# Fitting a nanobody around a loop phenylalanine

A phenylalanine in a loop, beside a run of β-strands, is the landmark of this site. The target is an alpha-glucosidase C-terminal domain-containing protein from Faecalibacillus, possibly just one domain of it, and the binder is a nanobody. Structures and mutation outcomes alike come from computation rather than measurement.

Target sequence: MTLGKYELIMKDDENIYAYKRLYKDEEMIVYCNFSNQEVSYDASILKNEKILIQNYEKHQKGTLKPYESIVFYQKSRA

Starting nanobody: QVQLQESGGGLVQPGGSLRLSCAASGSISSFLVLGWYRQDPGKGRELVALILGEDFTDYAGSVKGRFTISRDNAKNTVYLEMSSLKPEDTAVYYCNALRRKFYRGKEEFWGQGTQVTVSS

Co-folded model of the target and the binder:
């Protein structure tokens, strides 16, 4: 369920489009690499994440392969 | 360079339906993110629906189950099918698209907007 508020993240990054949806204790976090090269993202916001969708077979946390898109879901208690 | 033109807005009664179209002046097959946003006067644009790649869609909670986003790469067009329209859906609706530059980087394009008014 994606009822939460949309928040664009990494807004200044030339190559990465990323956003999150926050609703109560649920988060969905999306990363897309628009580059033909490997790029890094700050993975410290991922604490108990599960992968909902990915376009590669495996994902290396903190790194996006060329054109990689990945959707994380995590639940945290506040 | 790429131009986006929305159409299909108008006045409709509550419970009605509309189909918004967003025609691109070039191919949309290279666009990785396509979406619809809406804006009330004096407020920022809020996400309504988006497509990542070919098959991942995301919707604002207030429209899920009532609105459907789709893309037709052959016609270079993005659609928003709106049903069960409510007065609170009244807004200017904008098409948005993100395309990768040739090697890396992203370009963002916005349409000029189309007014949707839901009123009895």
């Amino acid at each position: 369920m994606t009822l939460g508020k949309y928040e664009l993240i990494m807004k200044d990054d030339e190559n990465i489009y990323a956003y999150k949806r926050l609703y109560k204790d649920e988060e969905m976090i999306v990363y897309c690499n628009f580059s033909n090269q490997e790029v890094s993202y700050d993975a410290s916001i991922l604490k108990n994440e599960k992968i909902l969708i990915q376009n590669y077979e495996k994902h290396q946390k903190g790194t996006l392969k060329p054109y990689e898109s990945i959707v994380f879901y995590q639940k945290s208690r506040a | 360079q790429v131009q986006l033109q929305e159409s299909g807005g108008g006045l409709v009664q509550p419970g009605g339906s509309l189909r918004l179209s967003c025609a691109a002046s070039g191919s949309i097959s290279s666009f990785l993110v396509l979406g619809w946003y809406r804006q009330d006067p004096g407020k920022g644009r809020e996400l309504v629906a988006l497509i990542l790649g070919e098959d991942f869609t995301d919707y604002a909670g207030s429209v899920k189950g009532r609105f459907t986003i789709s893309r037709d790469n052959a016609k270079n067009t993005v659609y928003l099918e709106m049903s069960s329209l409510k007065p609170e859906d009244t807004a200017v609706y904008y098409c948005n698209a993100l395309r990768r530059k040739f090697y890396r980087g992203k370009e963002e394009f916005w349409g000029q907007g189309t007014q949707v008014t839901v009123s009895s």

Numbering is sequential along each chain, not by an antibody scheme. The nanobody's CDR1 and CDR3 loops gather around the phenylalanine, target F34, while CDR2 lies across the strands. Mutations are always in the binder, and each step is compared with the baseline, the best design so far.

## CDR3 and the edge of CDR2

Step 1 makes R100P and Y103G in CDR3, and the design ranks far higher. Proline packs against target F34 and Y67 as arginine did, and glycine keeps the backbone hydrogen bond to target N36. Elsewhere, binder L32 reaches target C32 and a few CDR3 contacts lapse. Since proline restricts a backbone and glycine frees it, the pair may favor a better loop shape. Both enter the baseline.

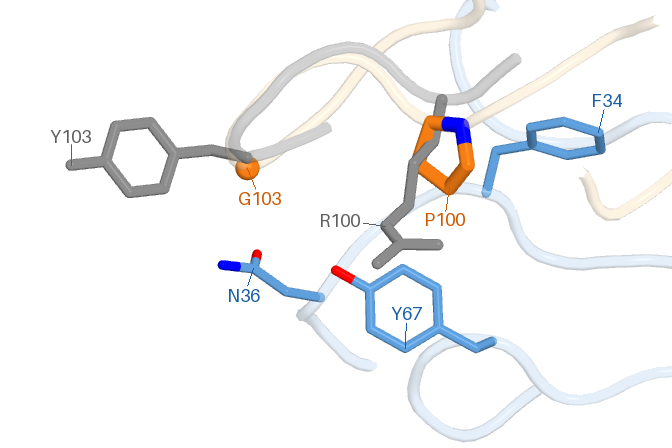
R100P and Y103G near target F34, N36 and Y67, with old side chains gray, new ones orange and target residues blue. Each close-up shows one of several predicted models, with close polar atoms joined by dashes; the text goes by what most predictions agree on, which may be fewer bonds.

Step 2 combines D58Q, R99Y and K106R; the modelled interaction gets much weaker. In the baseline, D58 in CDR2 forms a salt bridge with target R21 and a hydrogen bond to target Y19, K106 bonds to the backbone of target D13 and I16, and R99 only grazes target F34. Glutamine lacks the charge for that bridge, and arginine has a broader tip than lysine. Either could matter, but the variant cannot be placed reliably. The baseline stays.

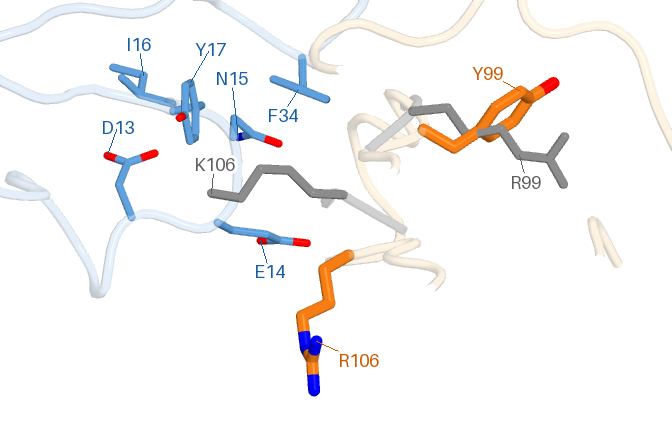
K106R and R99Y, laid onto the earlier pose, with target D13 to Y17 and F34.

With L52S in CDR2 and R104L in CDR3, step 3 ranks far lower. L52 had rested on target C32 and S69, and R104 had paired with target E14. Serine offers less hydrophobic surface and leucine no charge, so both are plausible causes. No dependable binding arrangement emerges, and neither is kept.

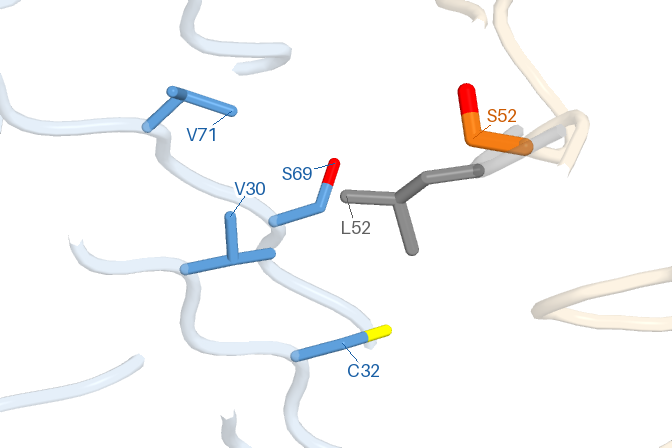
L52S, laid onto the earlier pose, with target V30, C32, S69 and V71.

## CDR2 across the strands

Step 4 introduces G53N and E54N, and the modelled interaction gets stronger. Neither old residue held a steady contact. Now binder N53 hydrogen-bonds to target S69, while binder N54 bonds to that serine's backbone and lies against target I53, N55 and S69. Short, neutral amides appear to suit this partly polar patch. Although binder L32 and L52 give up some packing, both asparagines are carried forward.

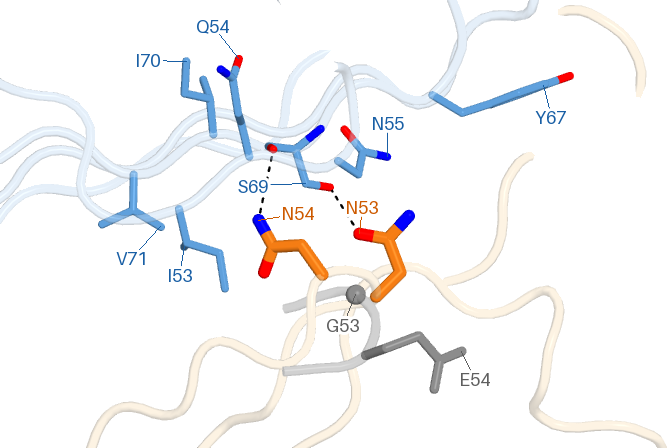
G53N and E54N, with the old binder laid onto the new pose, near target I53, N55 and S69.

Step 5 pairs L52S with D58M and ranks far lower, leaving the baseline unchanged. The binder's position becomes uncertain. Serine would cover less of target C32, and methionine cannot reproduce aspartate's bonds to target Y19 and R21. Each position has now featured in two large losses, though never alone.

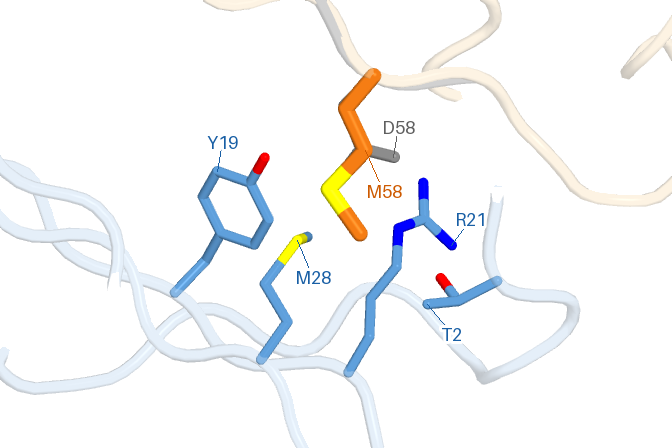
D58M, laid onto the earlier pose, with target Y19, R21 and M28.

## Around target F34 and the neighboring loops

Step 6 brings L32I in CDR1, D55G in CDR2 and L98M in CDR3; the result ranks higher. Isoleucine keeps leucine's contact with target F34 and adds target C32, perhaps because its earlier branch fits between them. Methionine covers target Y17 and F34 as leucine did, and binder position 55 still only brushes target I53. Binder N53 also gains a hydrogen bond to the backbone of target Y67. The credit cannot be divided, and all three join the baseline.

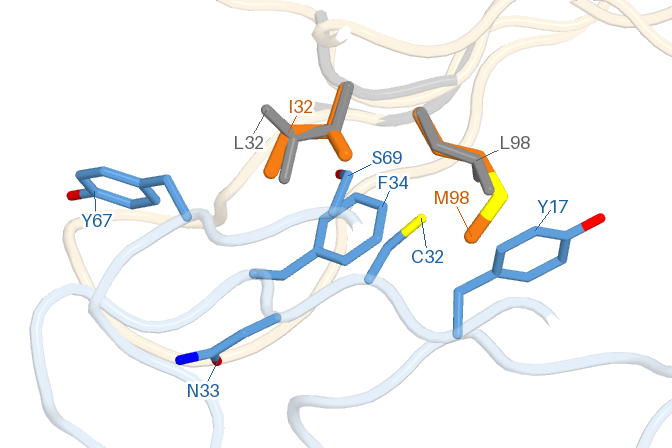
L32I and L98M with target Y17, C32, F34 and Y67.

In step 7, I32L and G103I make the modelled interaction weaker. Leucine retains target F34 but lets go of target C32. Binder I103 loses the backbone bond to target N36, and the bond from binder N53 to target Y67 disappears too. Tyrosine managed the N36 bond, so isoleucine's branching close to the backbone may be the obstacle, more than size. Both are dropped.

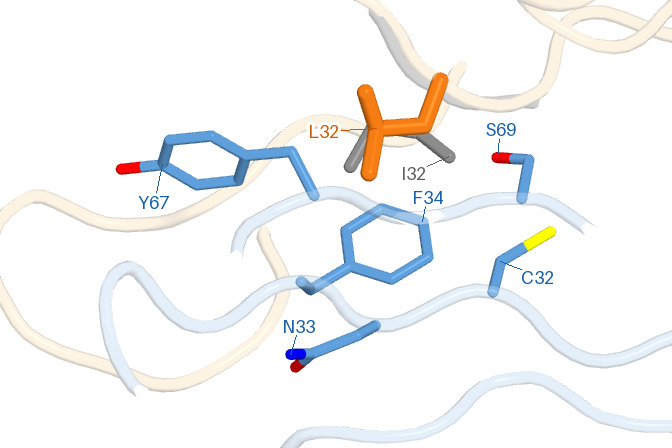
I32L with target C32, F34, Y67 and S69.

Step 8 tries R99N and G105R in CDR3, which rank far lower. R99 had little contact to lose, whereas G105 bonded through its backbone to target N15. A long side chain might crowd that close approach, but with no trustworthy complex to inspect, this is conjecture. The baseline holds.

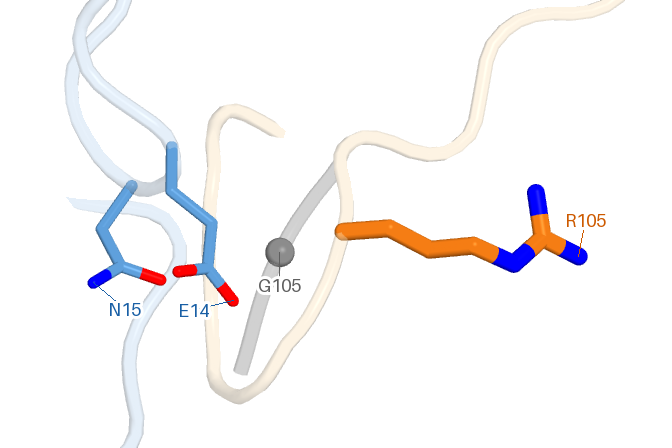
G105R, laid onto the earlier pose, with target E14 and N15.

## The strands and their margins

Step 9 makes N54T, Y59D and R99Y, and the design ranks lower. Threonine packs on much the same patch as asparagine but lacks its hydrogen bond to the backbone of target S69. Binder position 59 keeps its backbone bond to target R21, and position 99 remains marginal. The missing bond is the clearest candidate, and none of the three is retained.

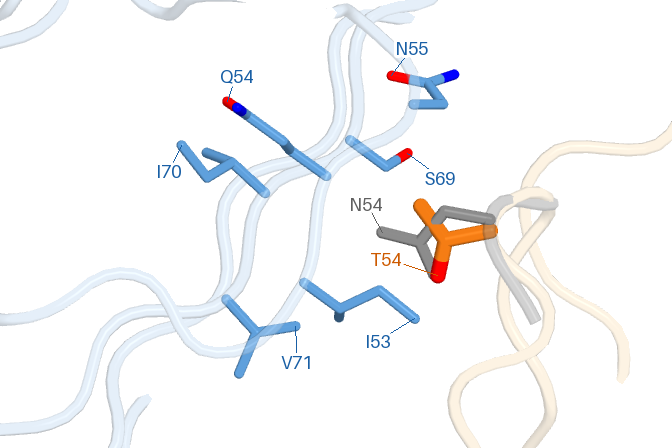
N54T with target I53, Q54, N55 and S69.

For L52M and D58E, in step 10, the modelled interaction is much weaker. Methionine keeps target C32 and adds target V30. Glutamate preserves the salt bridge to target R21 but loses the hydrogen bond to target Y19. Farther away, binder V33 leaves target F34 and binder N53 loses target Y67. The longer side chains may shift the binder, so even conservative swaps can be costly. The baseline is unchanged.

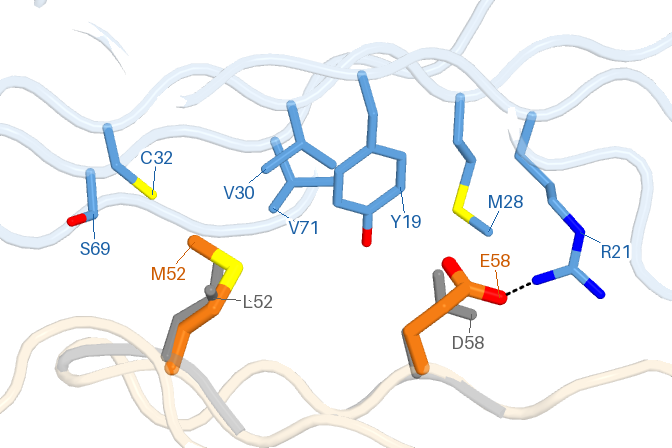
D58E and L52M with target Y19, R21, V30 and C32.

## CDR1 and CDR3 at the target loops

Step 11, V33M with G105H, ranks lower and is set aside. Binder V33 had nestled against target Y17 and F34; methionine merely skims Y17. Histidine keeps the backbone bond to target N15 and adds a hydrogen bond to target E14, so position 105 can hold a side chain. These peripheral gains apparently fail to offset the lost aromatic packing.

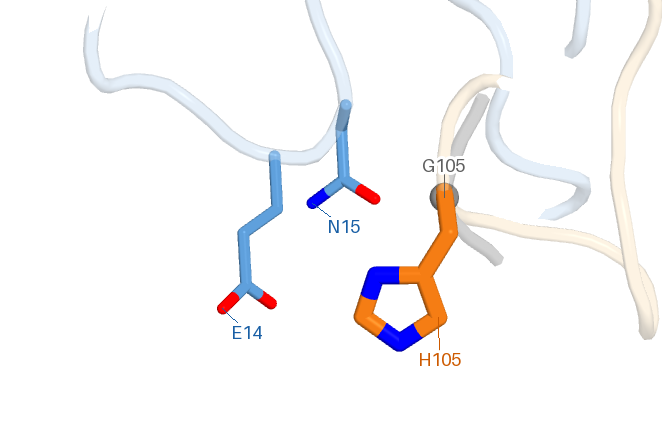
G105H with target E14 and N15.

Step 12 makes R99K and P100V, and the modelled interaction weakens. Lysine is as marginal as arginine was, valine still meets target F34 and Y67, and binder G105 even gains a backbone bond to F34. The contacts do not explain the decline, though losing proline's rigidity could. Neither mutation stays.

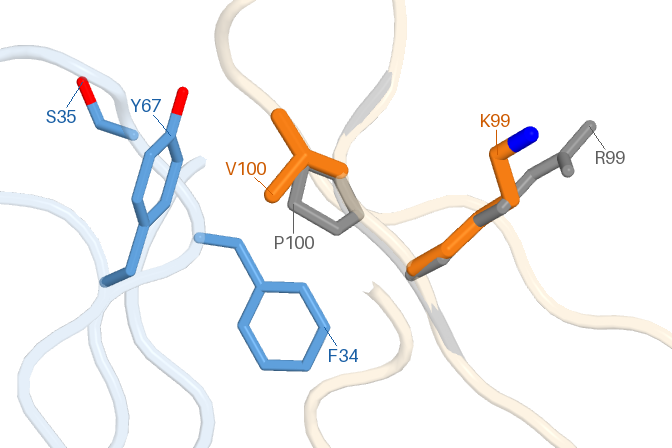
P100V and R99K with target F34, S35 and Y67.

## From the serine patch to the hydrophobic face

N54P and R104K rank lower in step 13. Proline preserves the packing on target I53, N55 and S69 but, having no hydrogen-bond donor, loses the bond to S69's backbone. Binder N53 also releases target Y67. Lysine forms a salt bridge with target E14, which arginine was only brushing in this baseline, yet that seems insufficient compensation. Both are discarded.

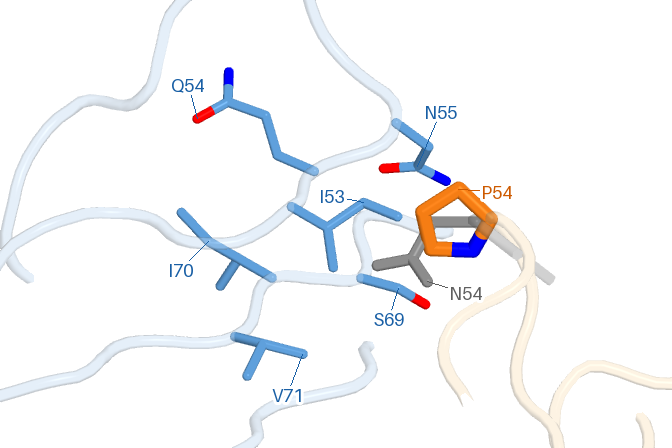
N54P with target I53, N55 and S69.

Step 14 combines N53K, F56V and Y59E; the modelled interaction becomes far weaker. Lysine finds no stable partner where asparagine bonded to target Y67 and S69. Valine hardly reaches the hydrophobic patch of target M28, I53 and V71 that phenylalanine covered. Position 59 keeps its backbone bond, but binder L52 and N54 lose contacts, suggesting that much of CDR2 loosens. The baseline stands.

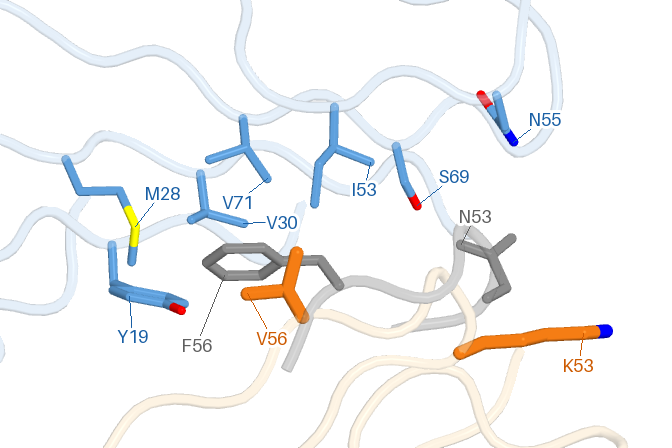
F56V and N53K with target M28, I53, S69 and V71.

Step 15 tests L50S and F56Y in CDR2, and ranks lower. Tyrosine retains phenylalanine's contacts and adds target V30. Serine, however, nearly loses the target Y19 ring that leucine lay against, and binder Y59 no longer bonds to target R21. Reduced packing on Y19 is a likely cause, although a cost from tyrosine's hydroxyl cannot be excluded. Neither is adopted.

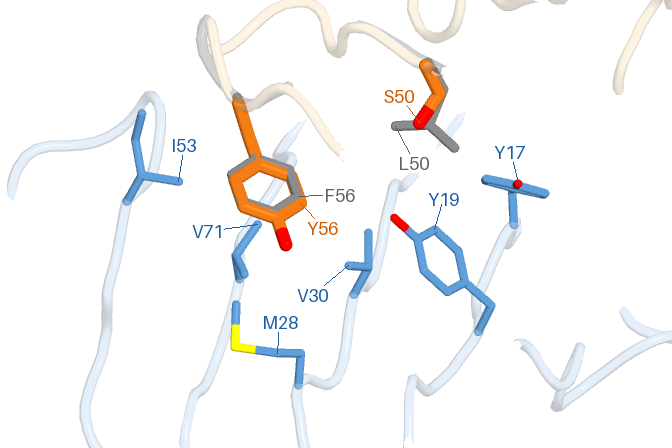
F56Y and L50S with target Y19, M28, V30, I53 and V71.

## CDR1 beside the aromatic rings

With V33L and G55A, step 16 gives a weaker modelled interaction. Leucine keeps target Y17 but, like methionine, loses target F34, which suggests that compact valine fits these rings better. Alanine, like glycine, scarcely meets target I53. The baseline remains.

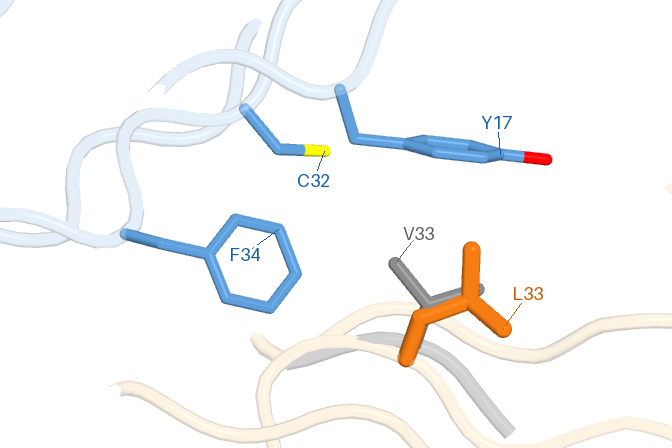
V33L with target Y17, C32 and F34.

## The whole interface

The best design is the baseline from step 6, carrying L32I, G53N, E54N, D55G, L98M, R100P and Y103G. It ranks far higher than the start, and its interface is predicted with confidence.

Final nanobody: QVQLQESGGGLVQPGGSLRLSCAASGSISSFIVLGWYRQDPGKGRELVALILNNGFTDYAGSVKGRFTISRDNAKNTVYLEMSSLKPEDTAVYYCNAMRPKFGRGKEEFWGQGTQVTVSS

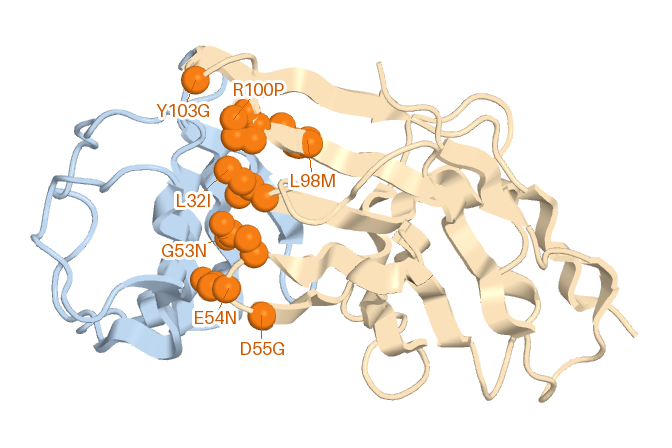
The final complex, with the target pale blue, the binder pale orange and side chains that differ from the start as orange spheres.

Because mutations came in groups, individual preferences remain inferences. The predictions favor snug nonpolar packing around target F34 from binder I32, V33, M98 and P100. On the strands, they favor leucines at binder positions 50 and 52, against target Y19 and C32, and an aromatic ring at 56 over target M28, I53 and V71.

For polar contacts, they favor asparagines at binder positions 53 and 54 beside target S69, and a short acid, D58, bridging target Y19 and R21. In CDR3 they favor glycines at 103 and 105, with K106 reaching the backbone of target D13 and I16.

They disfavor lengthening binder residue 33, shrinking the hydrophobic side chains of CDR2, replacing D58, and trading established packing or hydrogen bonds for peripheral contacts with target E14.